# Minibinder variants against the 6-Cys domain of P36p

The target was the 6-Cys domain of sporozoite surface protein P36p from Plasmodium falciparum.

Target sequence: VCSNVIQDVISIGNVDICVVNVNSDEAQECILNNEFGKLLLFVCNMNDAFSTTAKTHPENCPSRAFVNQSNPTENSPEVDTYSIYPNLFGTNENRLNDTYSLYSTPYSNMDIDFSCLCYGDKQDKVKHIMRINIKKT

Starting binder sequence: PSIEERIVAKELKNVKEFIKLLKERIKRLEAKSSKRSKRRAKYYKKILKKFEEEGVERRWKRRLKRLQ

In silico complex, binder last:
């Protein structure tokens, strides 16, 4: 069993940042822990050039995501997170449709683990994991 | 103020502080002569530029205004 390479978390003020390099041959995983009022920033492909080729799976993460799955793949069951957890993202308009994402999770009434995959535009690409652990507020 | 208004106001405050601290860190890194510091500064500049292009602070200000 190959373990994902866990990336370091950088904190600046109340924002936690974690970066995956989509060009890496090793599967990487970013794990950010939600706290009330904290902003979580995943960066999918922080190379020397801005690229629009970095993508997520599911495509519209986090409105669809993997929930409570330790090792999700493209074939893992997706969940409509807004339908099941309507208060999780509040007024958050976070985006995962480019190389930068910003999450705000101001409220949760349960402990929950969300994840999405991040990858580049090559057909044989290694899939990386962006994971949010959310504690009950 | 509603609970939503209080949450959005805190998030806006955190966004503003993040931008300020990020700019300060970039400035300190650029003052150093090492190649490592220059690479770190370039890295943080990409994040700052994305925040500015996406108008993150403006988006939160708009959200807060709607709640007031």
């Amino acid at each position: 069993v190959c373990s994902n390479v866990i990336q370091d978390v950088i904190s600046i003020g109340n924002v936690d940042i974690c970066v995956v390099n989509v060009n890496s041959d090793e599967a990487q995983e970013c794990i950010l822990n939600n706290e009330f009022g904290k902003l979580l920033l995943f960066v999918c492909n922080m190379n020397d050039a801005f690229s629009t080729t970095a993508k997520t799976h599911p495509e519209n993460c986090p409105s669809r995501a993997f929930v409570n799955q330790s090792n999700p793949t493209e074939n893992s069951p997706e969940v409509d997170t807004y339908s099941i957890y309507p208060n999780l993202f509040g007024t958050n308009e976070n985006r995962l449709n480019d190389t930068y994402s910003l999450y705000s999770t101001p409220y949760s009434n349960m402990d929950i683990d969300f994840s999405c995959l991040c990858y580049g535009d090559k057909q044989d690409k290694v899939k990386h994991i962006m994971r949010i652990n959310i504690k009950k507020t | 103020p509603s609970i939503e208004e209080r949450i959005v106001a805190k998030e806006l405050k955190n966004v503003k502080e993040f931008i300020k601290l990020l700019k300060e860190r970039i400035k300190r890194l650029e003052a150093k002569s090492s190649k490592r510091s220059k690479r770190r500064a370039k890295y943080y500049k990409k994040i700052l530029k994305k925040f500015e292009e996406e108008g993150v602070e403006r988006r939160w200000k708009r959200r807060l205004k709607r709640l007031q």

All structures and binding outcomes described here were computed, and none was measured experimentally.

## 1. K46V

The K46V variant was predicted to bind probably worse than the starting design. On binder helix 2, both the lysine and its replacement rested against target M46. Elsewhere, binder E11 and N14 gained packing on target L39, but binder I7, Y44 and I47 lost touch with target P106, I12 and I17, respectively. Valine is a poorer helix former than lysine and may have unsettled how the helix sat. The starting design remained the current lead.

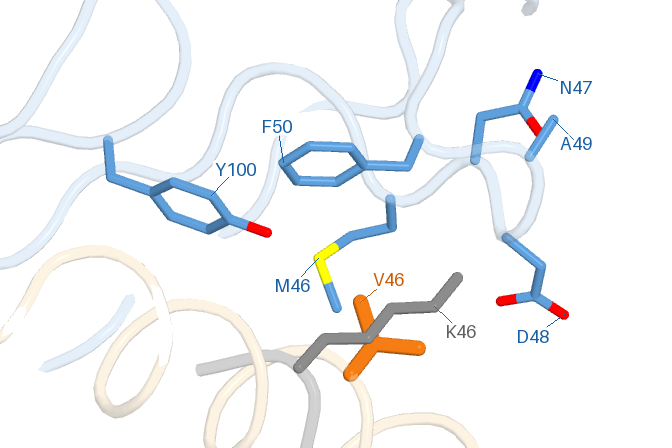
K46V beside target M46, D48, F50 and Y100, with the old side chain in gray, the new one in orange and target residues in blue. Each close-up shows one of several predicted models, with close polar atoms joined by dashes; the text goes by what most predictions agree on, which may be fewer bonds.

## 2. K49I

Computationally, the binder carrying K49I bound comparably to the current lead. The helix 2 lysine had lain against the ring of target F50, whereas the shorter isoleucine found no lasting partner. That contact may have been worth little, or new packing of binder I3 and I7 on target Y107 may have made up for it. The mutation was not kept.

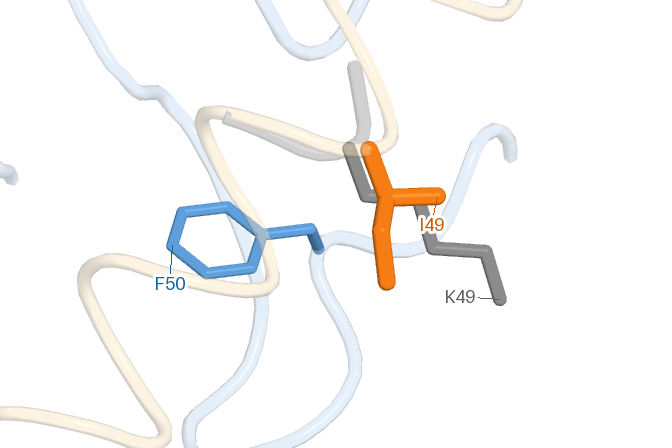
K49I beside target F50.

## 3. I7Q

If I had to sum up the prediction for I7Q, it would be far better. The isoleucine on helix 1 had packed against target F36 and P106. Glutamine preserved that packing and added a hydrogen bond to the backbone of target T105, while binder V15 and W60 settled onto target L39. My reading is that this loop suited a side chain with a nonpolar stem and a polar tip able to pair with exposed backbone. This variant became the current lead.

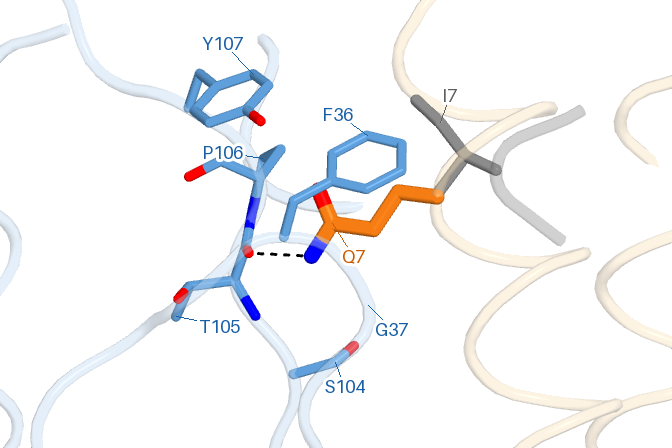
I7Q among target F36, G37 and S104 through Y107.

## 4. L21H

L21H pushed predicted binding sharply downward. The helix 1 leucine had only grazed target I12 and G13, yet with histidine the binder could not be placed reliably on the target. Such light contacts do not explain so large a loss. Possibly the leucine also supported the binder's own helical packing, which a polar ring would do poorly. Leucine was retained.

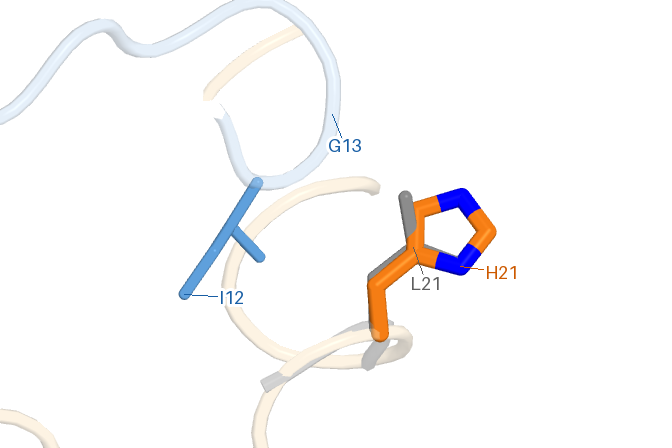
L21H near target I12 and G13.

## 5. I47D

With I47D in place, the modelled binder fell far short of the current lead. The helix 2 isoleucine had covered target I17 and L41, both hydrophobic strand residues. The variant docked differently, with D47 against target L39 and in a backbone hydrogen bond with target N14. Burying a carboxylate on a greasy surface is costly, which likely made the original arrangement untenable. The mutation was dropped.

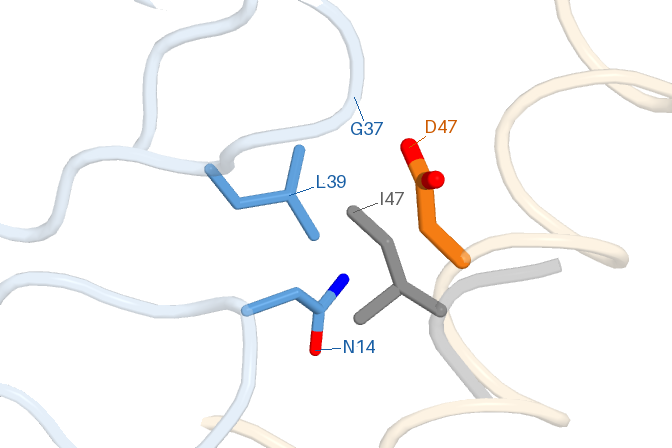
I47D near target N14, G37 and L39, with the old binder laid onto the new pose.

## 6. Q7I, Y43I and R59I

Q7I, Y43I and R59I were made together, and the predicted outcome was essentially no change in binding. Binder position 7 lost its hydrogen bond to target T105 and its packing on F36 and P106. On helix 2, I43 skimmed target V19 and N45, where tyrosine had skimmed M46. On helix 3, I59 packed against target T91, where arginine had only brushed R95.

The binder also shifted, and its R39 formed a salt bridge with target D48. The new contacts may have offset the loss of glutamine, but the individual effects could not be separated. The current lead stayed, with Q7.

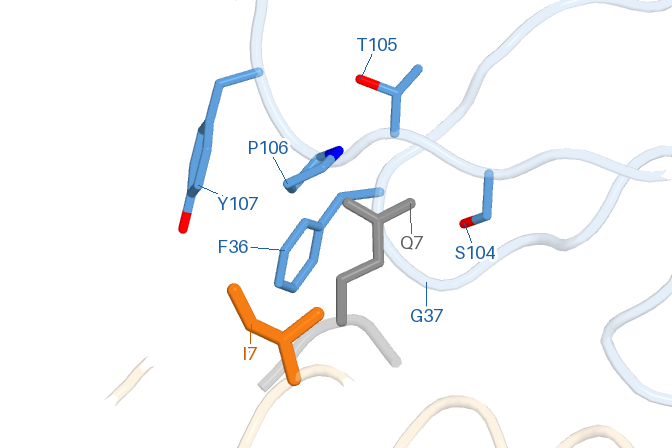
Q7I among target F36, G37 and S104 through Y107.

## 7. R25V

For the R25V variant, the interface was predicted to be far weaker. The helix 1 arginine had leaned on target I12, and with valine no dependable binding geometry emerged. Although arginine is charged at its tip, its long stem can pack like a hydrophobic residue. Valine may have lacked that reach, or weakened the helix. R25 stayed.

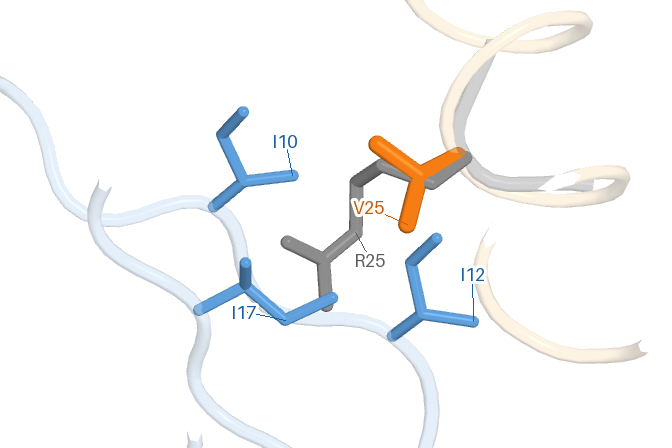
R25V near target I10, I12 and I17, with the old binder laid onto the new pose.

## 8. E11N

In the calculations, the binder carrying E11N compared very unfavorably with the current lead. From helix 1, the glutamate had lain across target G37 and L39 and hydrogen-bonded to target S104. The variant had no well-defined placement. Asparagine is shorter and uncharged, so it plausibly could not span that surface and still reach the serine. Glutamate was kept.

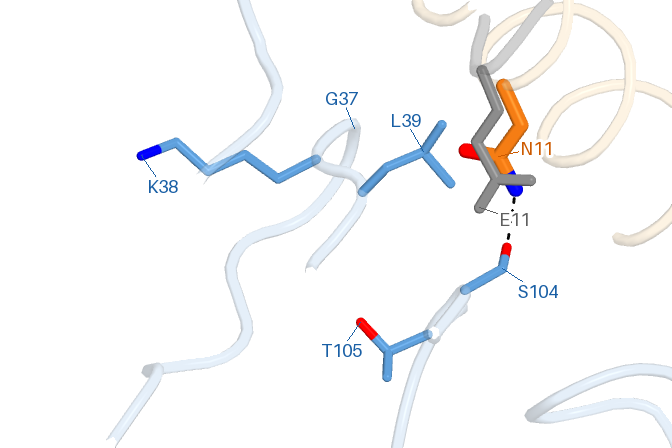
E11N among target G37, K38, L39, S104 and T105.

## 9. I47Y

In a word, the predicted effect of I47Y was neutral. Tyrosine kept the contact with target I17 and exchanged target L41 for M46, while binder Q7 engaged target T105 more fully. Set beside the aspartate result, this suggested that the site tolerated a larger side chain, provided it offered ample nonpolar surface. The current lead kept isoleucine.

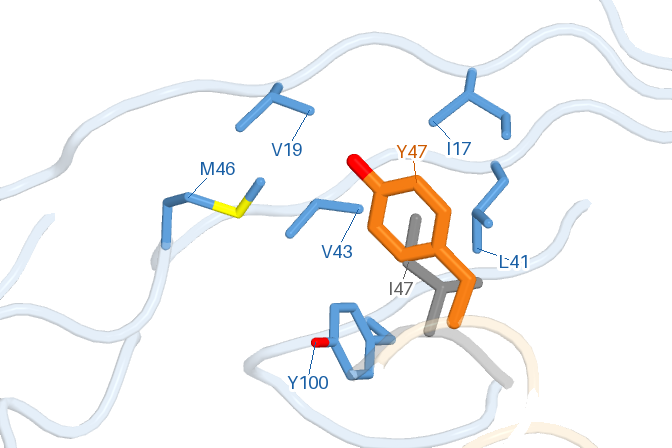
I47Y among target I17, V19, L41, V43, M46 and Y100.

## 10. K50I

K50I moved predicted binding upward. In the current lead, this helix 2 lysine had rested on target L96. Isoleucine held that contact and added target Y100, with no changes elsewhere. A compact hydrocarbon side chain presumably fitted against the leucine and the aromatic ring better than a flexible, charged one. The variant became the current lead, carrying I7Q and K50I.

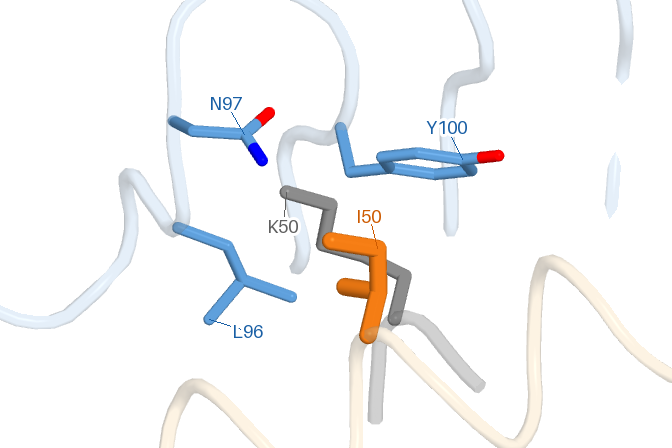
K50I beside target L96, N97 and Y100.

## 11. Y44F

With Y44F in place, the binder matched the current lead in predicted binding. Either ring on helix 2 packed against target I12, so the tyrosine hydroxyl appeared dispensable. Other contacts were reshuffled to no net benefit: binder E11 gained a hydrogen bond to the target T105 backbone, for example, while binder Y43 left target V19. This variant was not adopted.

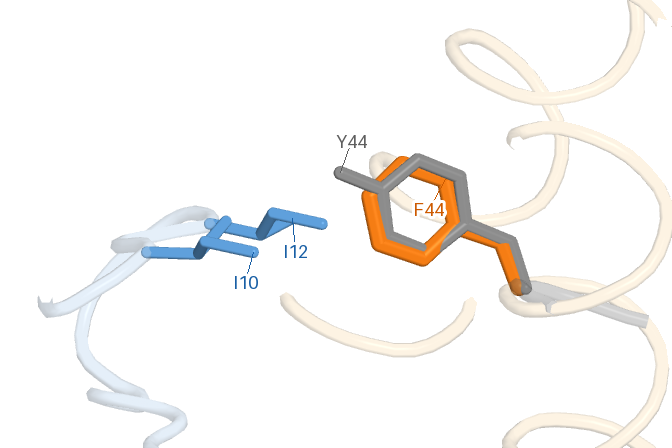
Y44F beside target I10 and I12.

## 12. N14I

The binder was given N14I, and the result was a steep decline in predicted binding. Its helix 1 asparagine had nestled against the target's own N14, hydrogen-bonding to that residue and to the backbone of target G37. With isoleucine, the complex had no trustworthy geometry. A hydrocarbon side chain can make neither bond and would likely leave those polar groups covered but unpaired. Asparagine was retained.

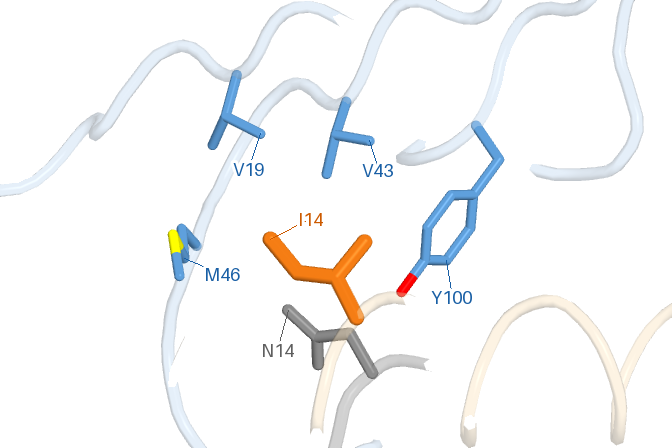
N14I near target V19, V43, M46 and Y100, with the old binder laid onto the new pose.

## 13. E54S

The E54S variant was computed to bind worse than the current lead. The helix 2 glutamate had packed against target L96, whereas serine made only glancing contact with target T91 and E93. Binder Y43, Y44 and F51 also lost packing on the target's strands, and a new salt bridge from binder K42 to target D48 evidently did not compensate. Serine was probably too short to cover L96, and it was not kept.

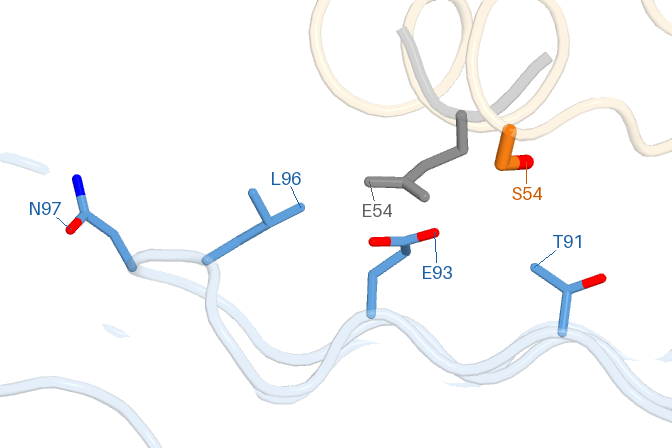
E54S near target T91, E93, L96 and N97.

## 14. K10F, L21N and W60H

Computationally, the binder carrying K10F, L21N and W60H bound far less well than the current lead. On helix 1, F10 kept the lysine's contact with target G37 and added F36, but N21 only brushed target I12, where leucine now packed in the current lead. On helix 3, H60 scarcely reached target L39 and L102, which tryptophan had covered. The lost hydrophobic packing plausibly outweighed the gain, though no single mutation could be blamed. None was carried forward.

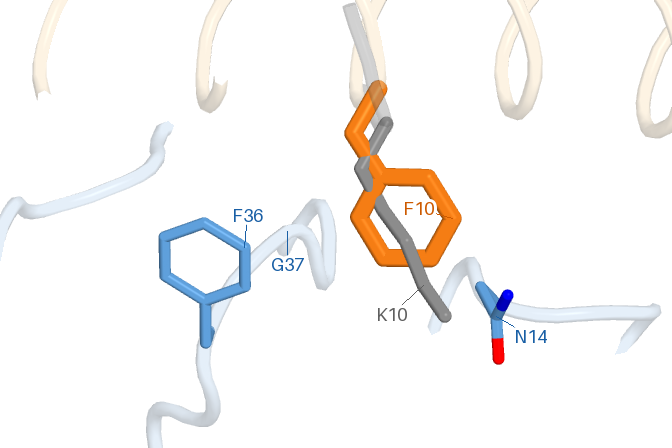
K10F beside target N14, F36 and G37.

## 15. Y43L, Y44F and E54K

Together, Y43L, Y44F and E54K pushed predicted binding upward. All lay on helix 2. Position 43 moved from target V19 to target F50, and F44 reached target I10 as well as I12. K54 kept the glutamate's packing on target L96 and added a hydrogen bond to its backbone, as lysine can with its long stem and donor tip.

Y44F alone had been neutral, so the gain likely involved one or both of the other mutations, or the combination. All three were carried forward in the new current lead.

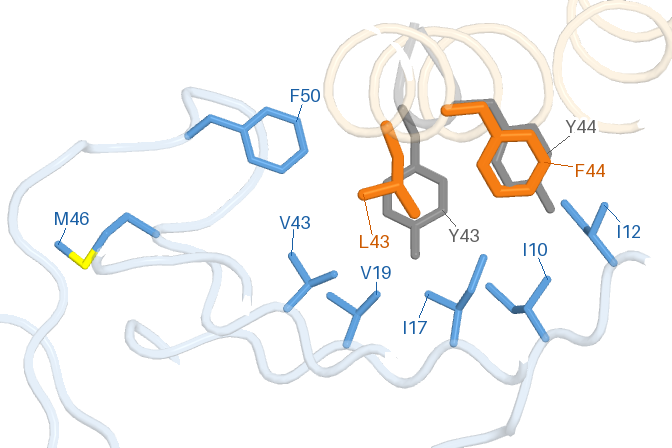
Y43L and Y44F near target I10, I12, I17, V19, M46 and F50.

## 16. S37A

With S37A in place, the modelled binder performed on a par with the current lead. Neither serine nor alanine at this helix 2 position made a persistent contact with the target, consistent with the neutral result. Some contacts rearranged elsewhere, including a switch of the binder Q7 hydrogen bond from the backbone of target T105 to that of G37. Serine stayed.

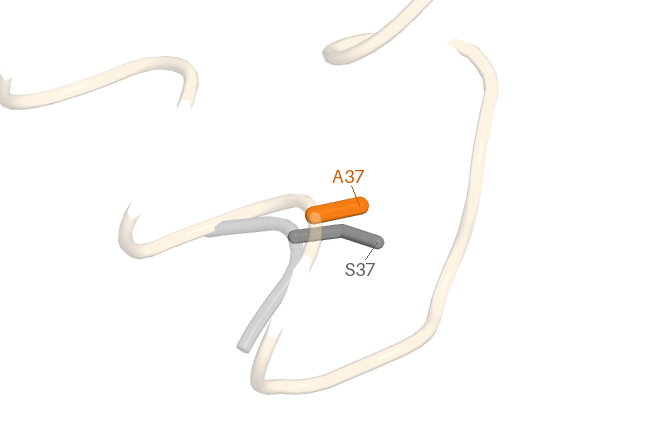
S37A, with no target residue close enough to be drawn.

## 17. Q7Y, R59K and R62K

Q7Y, R59K and R62K were introduced together, and the outcome was a decline in predicted binding. Y7 spread over target F36, P106 and Y107 but lacked the glutamine's bond to the T105 backbone. On helix 3, position 59 traded a hydrogen bond to the backbone of target E93 for a salt bridge with that residue, and position 62 had no regular partner before or after.

Binder V15, L21 and I50 also lost hydrophobic contacts. The bulky tyrosine may have disturbed the binder's seating, although its effect was not isolated. The mutations were not kept.

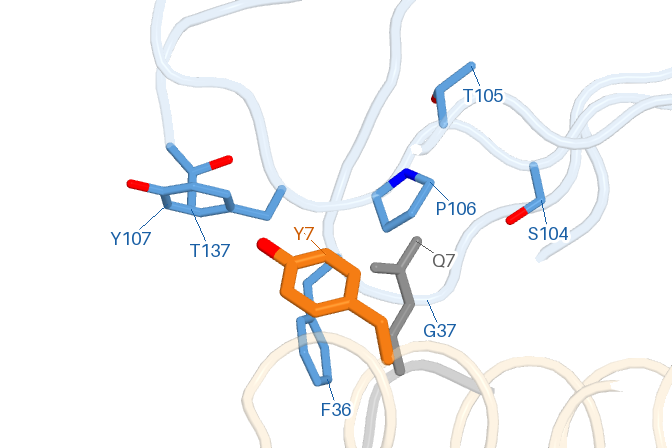
Q7Y among target F36, G37, S104 through Y107 and T137.

## The final design and what the target wants

The best design overall was variant 15, which carried I7Q, Y43L, Y44F, K50I and E54K. It was predicted to bind far better than the start, with a confidently modelled interface.

Final binder sequence: PSIEERQVAKELKNVKEFIKLLKERIKRLEAKSSKRSKRRAKLFKKILKIFEEKGVERRWKRRLKRLQ

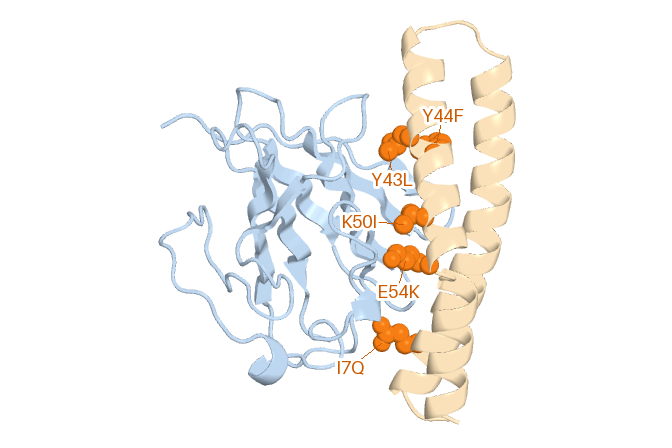
The final complex, with the target in pale blue, the binder in pale orange and the side chains that differ from the start as orange spheres.

Along binder helix 1, the predictions favored polar side chains matched to the target's loops: Q7 for the T105 backbone, E11 for S104, and N14 for the target's N14 and G37 backbone. Shortening binder E11 to asparagine or making binder N14 hydrophobic was heavily penalized.

Over the target's strands, the predictions favored nonpolar surface. Binder F18, L21 and F44 gathered around target I12, binder I47 covered target I17 and L41, and binder F51 and W60 met target L102. Of these, F18 and F51 were never mutated, and W60 was changed only alongside other residues. Positions 44 and 47 also accepted tyrosine. Around target L96, the preference was for a hydrophobic residue at binder position 50 and a long side chain at 54, where lysine could also bond to backbone.

The predictions argued against aspartate at binder position 47, polar replacements for L21, serine at 54, and valine at 25 and probably at 46. Overall, they favored a binder that kept the hydrophobic strands covered and met the neighboring loops with side chains long enough both to pack and to hydrogen-bond.